# An antibody Fv against a Microvirga cold-shock protein

The surface covered by this antibody Fv took in an acidic loop, several strands bearing aromatic side chains, and a helical stretch. It belonged to a cold-shock protein from Microvirga, possibly one domain of the full protein. The structures and binding effects below may be plausible, but all were computed and none was measured.

Target sequence: MMTDKVKSYDEAEGFGFIQPDDAGQDVFVNAIAVERAGLSDLVAGQMASFDTFIDRRSGMIAIHDVEAA

Starting Fv: VH: QVQLVQSGAEVKKPGASVKVSCKASGYNFDERKIHWVRQAPGQGLEWMGYILPGIDQIEYNQKFKDRVTMTRDTSTSTVYMELSSLRSEDTAVYYCARLFSLRDPEDYWGQGTLVTVSS VL: DVVMTQSPLSLPVTLGQPASISCRSSQSLLKSNGKTFLHWFQQRPGQSPRRLIYKVSDRASGVPDRFSGSGSGTDFTLKISRVEAEDVGVYYCSQSNPYTLTFGGGTKVEIK

In silico complex, binder last:
């Protein structure tokens, strides 16, 4: 599980991005992952722990699980 | 400046399909939902669904789930809405729209596409 | 699914007088963080819809301050403090969440 900074999250849209510490690409997070963590939104600058995987349809890195740090 | 430009009006027979295009410009196409909303003559607004182009995430209104398909082409910044098994009740103006977000509360609507279904 | 119910369906008004439109949701729109994604749209004759109000009471850019929104939970109101000729059209409330968007049935405002 990685711990990185929330770059942005738009609760109205239901998605956002997390900036990884390792200088990797920004990681897409959707409302489903945020709701799994028991949250309704994320705040820019917040530290969060997450697991990632490659979404086979889009080829993008997507968040599987999120925990507020 | 954000702009959504839709394909032209169409006349279809019952049982056919229609595919309406919506070309987006002036923002990062991958990063915002595009919604489809229709309005039959003299009727209210009816949400059909949305697509988030960056990850091909789609949600349909359950009323249309069996007949609607939304797709995108990232190389042309264009989304498509296809409605199959057309009925006369599907006669409507079809709008695409990039709607409210907390970061950018402005709405941008396409000009609308009239689809007429008649025998 | 959330059902949005508007009243009245038709609202004849006198120029210069106030107008009030009601919107009720089938379930509470109050989120645990205190936000409510309840919105109002205006559609003038022959035009695309235009957002007037977002998040219950926040006016969209370029919307005159004679338009105001209020309410909470399941009960919401759009008010026009002094109706002008340009306010003729159909008004819709809507709710949004990450998965769905629902419109009310609309309220037609006309000058009598």
């Amino acid at each position: 599980m990685m711990t990185d900074k929330v770059k942005s999250y738009d609760e109205a849209e239901g998605f956002g991005f997390i900036q990884p510490d390792d200088a990797g690409q920004d990681v897409f997070v959707n409302a489903i992952a945020v709701e799994r963590a028991g949250l309704s939104d994320l705040v820019a600058g917040q530290m969060a722990s997450f697991d990632t995987f490659i979404d086979r349809r889009s080829g993008m890195i997507a968040i599987h699980d999120v925990e507020a740090a | 400046q954000v702009q959504l430009v839709q394909s032209g009006a169409e006349v279809k027979k019952p049982g056919a399909s229609v595919k309406v295009s919506c070309k987006a410009s002036g923002y990062n196409f991958d990063e915002r939902k595009i919604h489809w909303v229709r309005q039959a003559p003299g009727q209210g607004l009816e949400w059909m669904g949305y697509i988030l182009p960056g990850i091909d995430q789609i949600e349909y209104n359950q009323k249309f789930k069996d007949r609607v398909t939304m797709t995108r082409d990232t190389s042309t910044s264009t989304v498509y809405m296809e409605l199959s098994s057309l009925r006369s009740e599907d006669t409507a103006v079809y709008y695409c729209a990039r709607l409210f977000s907390l970061r950018d509360p402005e709405d941008y609507w396409g000009q609308g596409t009239l689809v007429t279904v008649s025998s | 699914d959330v059902v949005m119910t508007q009243s009245p369906l038709s609202l004849p008004v006198t120029l210069g007088q106030p107008a009030s439109i009601s919107c009720r949701s089938s379930q509470s729109l109050l989120k645990s963080n205190g936000k409510t994604f309840l919105h109002w749209f205006q559609q003038r004759p022959g035009q695309s819809p235009r957002r007037l109000i977002y998040k219950v009471s926040d006016r969209a850019s370029g919307v005159p301050d004679r338009f105001s929104g209020s309410g909470s939970g399941t009960d919401f109101t759009l008010k026009i403090s002094r109706v002008e000729a340009e306010d003729v059209g159909v008004y819709y409330c809507s709710q949004s969440n990450p998965y769905t968007l629902t419109f009310g049935g609309g309220t037609k405002v006309e000058i009598k």

Numbering is sequential along each chain, and antibody residues are marked heavy or light. Each mutant was built on, and compared with, the parent sequence, meaning the best design up to that point.

## CDR-H2 and CDR-H3

The first mutant, heavy p.Leu52Lys, replaced a CDR-H2 leucine that lay against target Phe15. It was predicted to impair binding severely. No reliable bound arrangement emerged, perhaps because a charged amine was a poor partner for this hydrophobic spot.

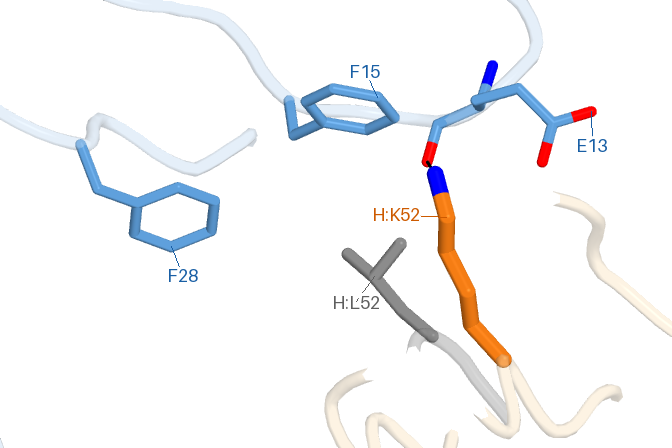
Heavy p.Leu52Lys is shown with the old side chain in gray, the new one in orange, and target Glu13, Phe15 and Phe28 in blue. Dashes in these pictures mark polar contacts in a single prediction; some don't hold up in repeat predictions, and the text doesn't count them.

In heavy p.Ile55Met/p.Arg103Glu, the outgoing isoleucine had touched target Phe28 and Met60, while the CDR-H3 arginine had hydrogen-bonded to target Asp10 through its backbone. The pair was predicted to improve binding and was carried forward. Heavy Met55 rested on target Phe28, and heavy Glu103 kept the backbone bond, which needs no particular side chain. These contacts did not explain the gain, and neither substitution could be credited alone.

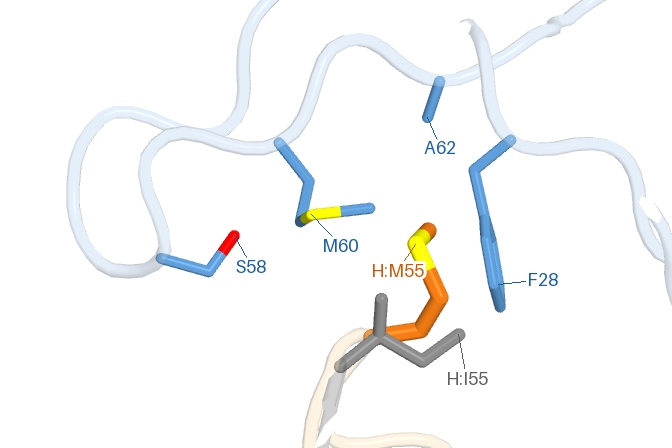
Heavy p.Ile55Met is shown with target Phe28, Ser58, Met60 and Ala62.

Heavy p.Ser101Leu/p.Leu102Phe enlarged neighbouring CDR-H3 residues. The serine had sat against target Glu13, and the leucine against target Asp10 and Glu11, with a backbone hydrogen bond to Asp10. Together they were predicted to impair binding greatly, and the complex could not be modelled with confidence. Crowding against the acidic loop was one possible cause.

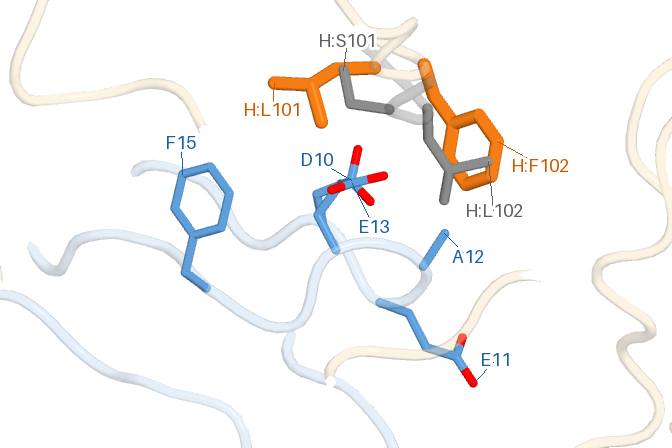
Heavy p.Ser101Leu/p.Leu102Phe is shown with target Asp10, Glu11, Ala12, Glu13 and Phe15.

## The light-chain contacts and CDR-H3

Light p.Asn33Thr/p.Tyr99Arg altered an asparagine hydrogen-bonded to target Glu11 and a tyrosine lying on target Ile32 in the helix. Predicted binding was about the same. Light Thr33 kept the bond and also touched target Asp41, light Arg99 still lay on Ile32, and heavy Asp56 met target Arg57. The threonine hydroxyl and the arginine's aliphatic stem probably filled the old roles.

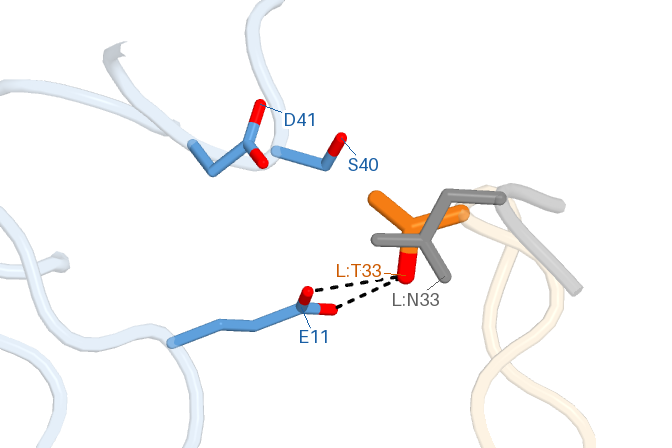
Light p.Asn33Thr is shown with target Glu11, Ser40 and Asp41.

Light p.Asn33Arg revisited that CDR-L1 asparagine, the hydrogen-bond partner of target Glu11. It was predicted to leave binding essentially unchanged. The arginine gave up that bond for a salt bridge with target Asp41, and heavy Asp56 formed one with target Arg57. Exposed salt bridges often add little, because both charges must shed water to pair.

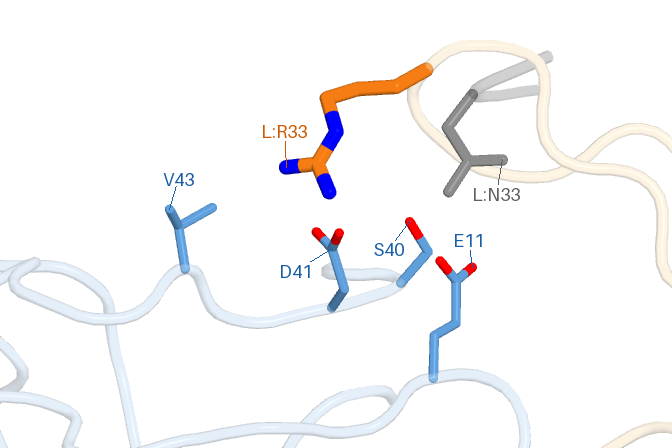
Light p.Asn33Arg is shown with target Glu11, Ser40, Asp41 and Val43.

Light p.Phe37Tyr added a hydroxyl to a ring that contacted target Glu11 and Ala12. No appreciable change in binding was predicted. The tyrosine hydrogen-bonded to Glu11 and stayed on Ala12, while heavy Leu102 and light Pro98 gained contacts with the same loop. However, heavy Arg32 lost its packing on target Glu13, and heavy Lys33 and Glu103 each lost a backbone hydrogen bond, so gains and losses may have cancelled.

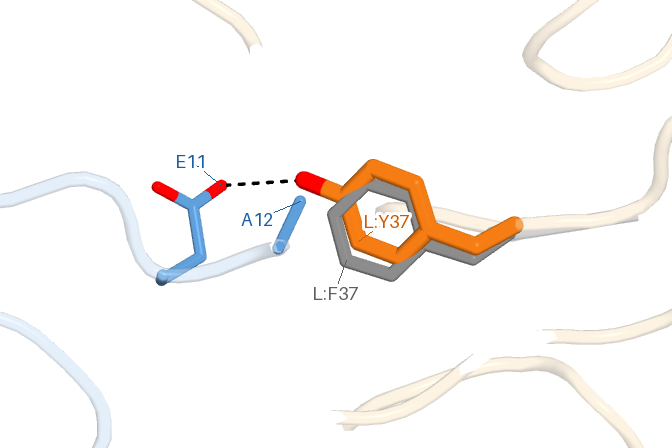
Light p.Phe37Tyr is shown with target Glu11 and Ala12.

The next mutant combined heavy p.Ser101Gly with light p.Tyr99Lys, changing residues that touched target Glu13 and Ile32, respectively. This was predicted to impair binding sharply, leaving no trustworthy picture of the interface. Since light position 99 had accepted a positive charge earlier, suspicion fell more on the glycine, which could have loosened CDR-H3, though the lysine was not ruled out.

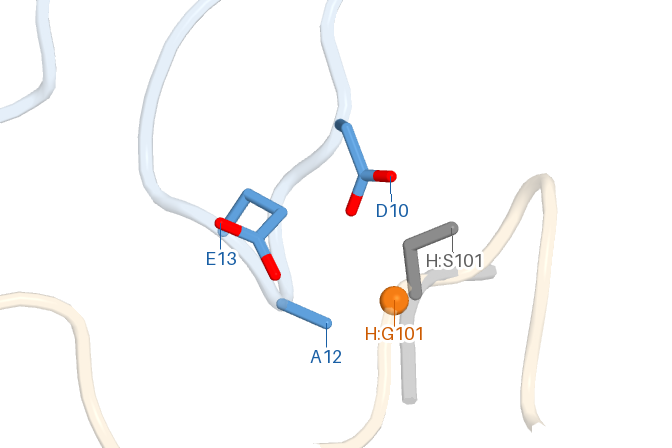
Heavy p.Ser101Gly is shown with target Asp10, Ala12 and Glu13.

Heavy p.Glu103Asp with light p.Tyr99Trp shortened the residue whose backbone bonded to target Asp10 and enlarged the ring on target Ile32. The prediction was for similar binding. The tryptophan spread over target Ala31, Ile32 and Glu35, and heavy Asp56 and Leu102 picked up contacts. Heavy Asp103 kept the backbone bond but held its negative charge close to target Asp10, which may have offset the extra packing.

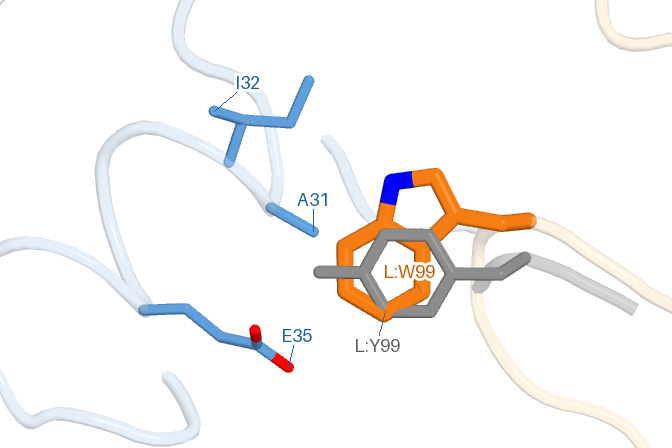
Light p.Tyr99Trp is shown with target Ala31, Ile32 and Glu35.

## The aromatic strands and CDR-H1

In heavy p.Leu52Ser/p.Gly54Arg, the leucine had lain across target Phe15 and Phe28, whereas the glycine had only grazed target Met60. Binding was predicted to hold roughly steady. Heavy Ser52 barely reached Phe15, but heavy Arg54 settled on Met60, possibly making up the difference. Leucine was thus not indispensable at heavy position 52, suggesting that lysine's charge or length had been the earlier problem.

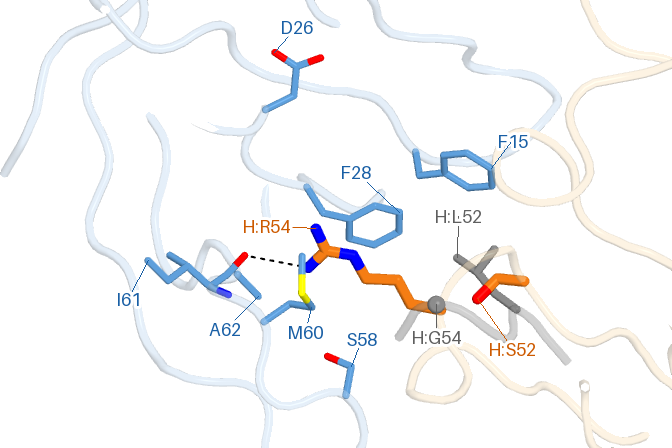
Heavy p.Leu52Ser/p.Gly54Arg is shown with nearby target residues, including Phe15, Phe28 and Met60.

Heavy p.Arg32Ile/p.Ser101Phe replaced two residues that pressed on target Glu13, the CDR-H1 arginine also forming a salt bridge with it. The mutant was predicted to impair binding heavily, and its placement on the target was uncertain. Hydrophobic side chains would plausibly have left that carboxylate without a compensating partner.

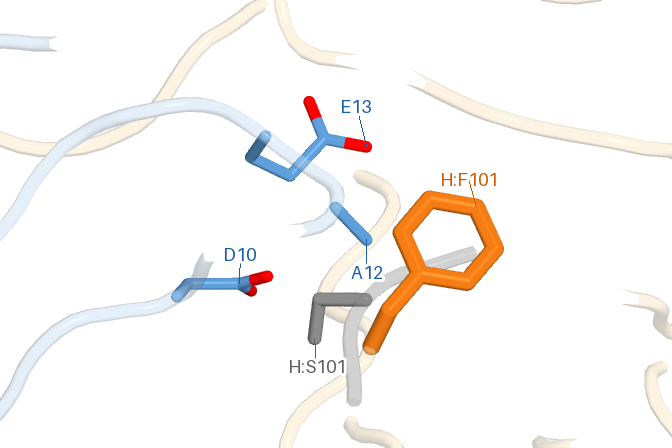
Heavy p.Ser101Phe is shown with target Asp10, Ala12 and Glu13.

Heavy p.Glu31Asn was paired with light p.Asn97Thr. The glutamate had brushed target Glu13 and Phe15, and the asparagine had no consistent target contact. This combination was predicted to improve binding, and both substitutions entered the parent sequence. Heavy Asn31 additionally skimmed target Phe17, light Thr97 just reached target Ala12, and light Tyr99 gained contact with target Ala31. Removing a negative charge near Glu13 may have helped, although the two effects were not separated.

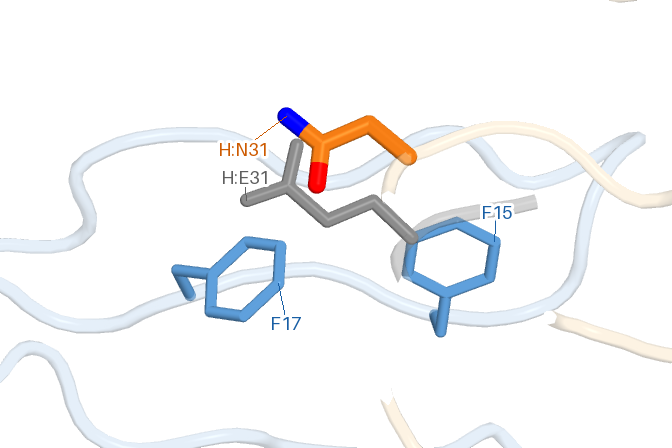
Heavy p.Glu31Asn is shown with target Phe15 and Phe17.

Heavy p.Gln57Met changed a CDR-H2 residue in only marginal contact with target Phe28 and Arg57. It made little predicted difference to binding. The methionine lay against target Phe15, while light Tyr99 exchanged a hydrogen bond to the target Ile32 backbone for one to target Glu35. Since heavy Leu52 already contacted Phe15, further cover may have offered little.

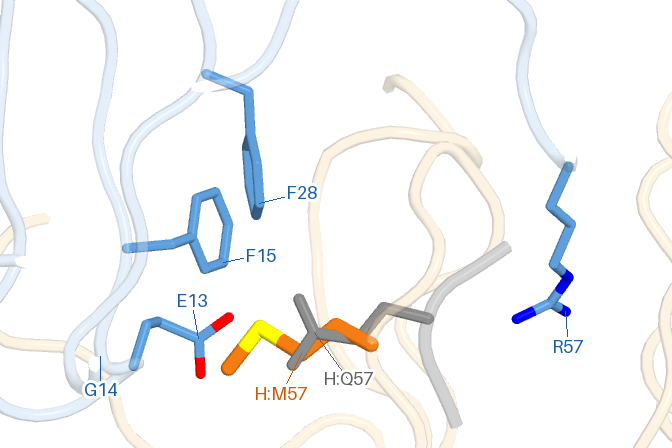
Heavy p.Gln57Met is shown with target Glu13, Gly14, Phe15, Phe28 and Arg57.

Heavy p.Arg32Asn changed only the arginine that lay along target Glu13 and paired with its charge. By itself, it was predicted to impair binding drastically, with no dependable complex. Asparagine is polar but short and neutral, so the reach and charge of arginine probably mattered. That loss could also account for the earlier result with isoleucine here.

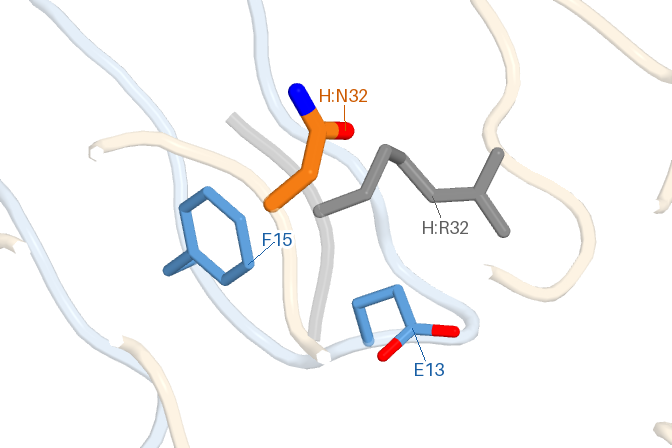
Heavy p.Arg32Asn is shown with target Glu13 and Phe15.

## Heavy-chain packing on the loop and strands

Heavy p.Leu102Ile swapped isomers at a residue that touched target Glu11 and bonded through its backbone to target Asp10. Predicted binding hardly moved. The isoleucine retained the bond and contacted target Asp10 and Ala12 instead, suggesting that either aliphatic shape fitted.

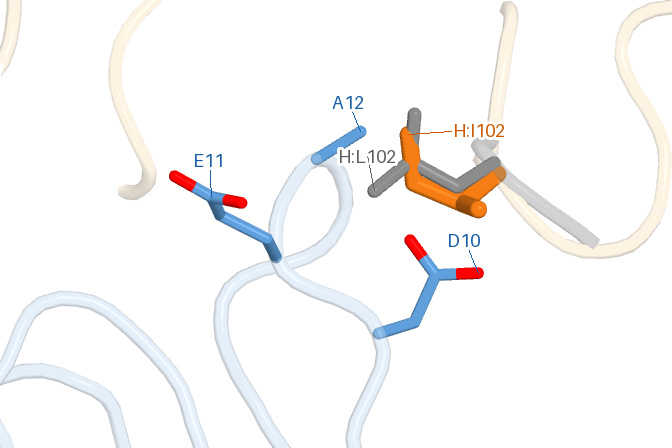
Heavy p.Leu102Ile is shown with target Asp10, Glu11 and Ala12.

Heavy p.Gly54Leu put a side chain where glycine had scarcely touched target Ser58 and Met60. It was predicted to improve binding and was kept. The leucine nestled against target Phe17 and Met60, and light Lys35 gained a salt bridge with target Asp41. Covering these nonpolar side chains was the likely benefit. Arginine had also reached Met60, but without packing on Phe17, and its accompanying substitution prevented a direct comparison.

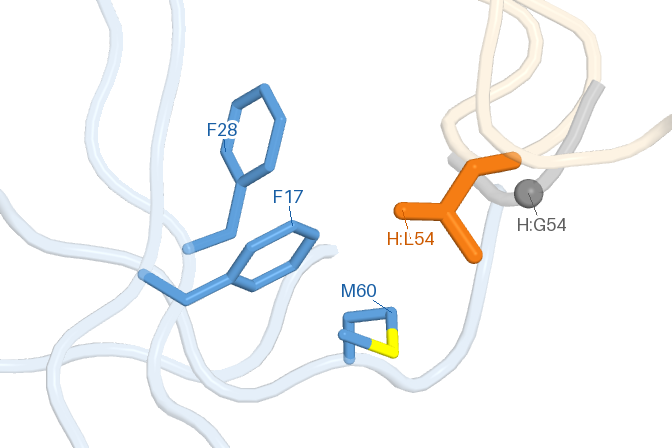
Heavy p.Gly54Leu is shown with target Phe17, Phe28 and Met60.

## What the target wants from a binder

The best design carried heavy p.Glu31Asn/p.Gly54Leu/p.Ile55Met/p.Arg103Glu and light p.Asn97Thr. Together they were predicted to improve binding greatly over the starting Fv, with moderate confidence in the modelled interface.

Final Fv: VH: QVQLVQSGAEVKKPGASVKVSCKASGYNFDNRKIHWVRQAPGQGLEWMGYILPLMDQIEYNQKFKDRVTMTRDTSTSTVYMELSSLRSEDTAVYYCARLFSLEDPEDYWGQGTLVTVSS VL: DVVMTQSPLSLPVTLGQPASISCRSSQSLLKSNGKTFLHWFQQRPGQSPRRLIYKVSDRASGVPDRFSGSGSGTDFTLKISRVEAEDVGVYYCSQSTPYTLTFGGGTKVEIK

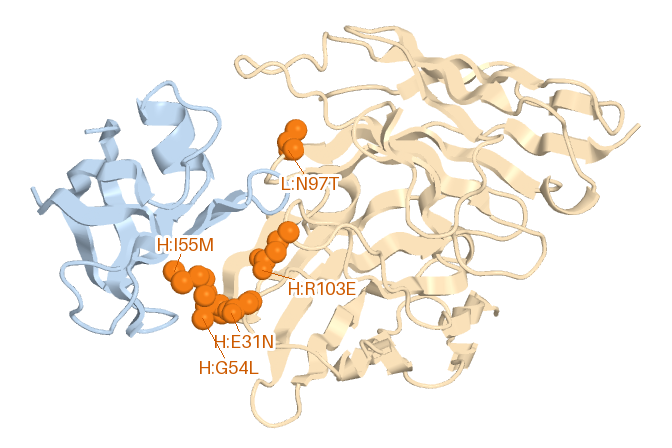
The final complex is shown with the target in pale blue, the binder in pale orange, and side chains differing from the start as orange spheres.

At the target's acidic loop, the predictions favored a long, positive side chain at heavy position 32, where arginine paired with Glu13. Heavy Lys33 hydrogen-bonded to the same residue, and light Lys31 and Lys35 paired with target Glu11, though none of these lysines was varied. Serine looked safest at heavy position 101, since every mutant replacing it fared far worse, albeit always with a second substitution. Heavy positions 102 and 103 held target Asp10 through their backbones, with leucine or isoleucine suiting 102.

On the strands, the predictions favored hydrophobic side chains, with heavy Leu52, Leu54 and Met55 covering target Phe15, Phe17, Phe28 and Met60. Light positions 33, 37 and 99 accepted alternatives without clear benefit. The changes to avoid were lysine at heavy position 52, loss of heavy Arg32 and, less certainly, glycine or bulky side chains at heavy position 101.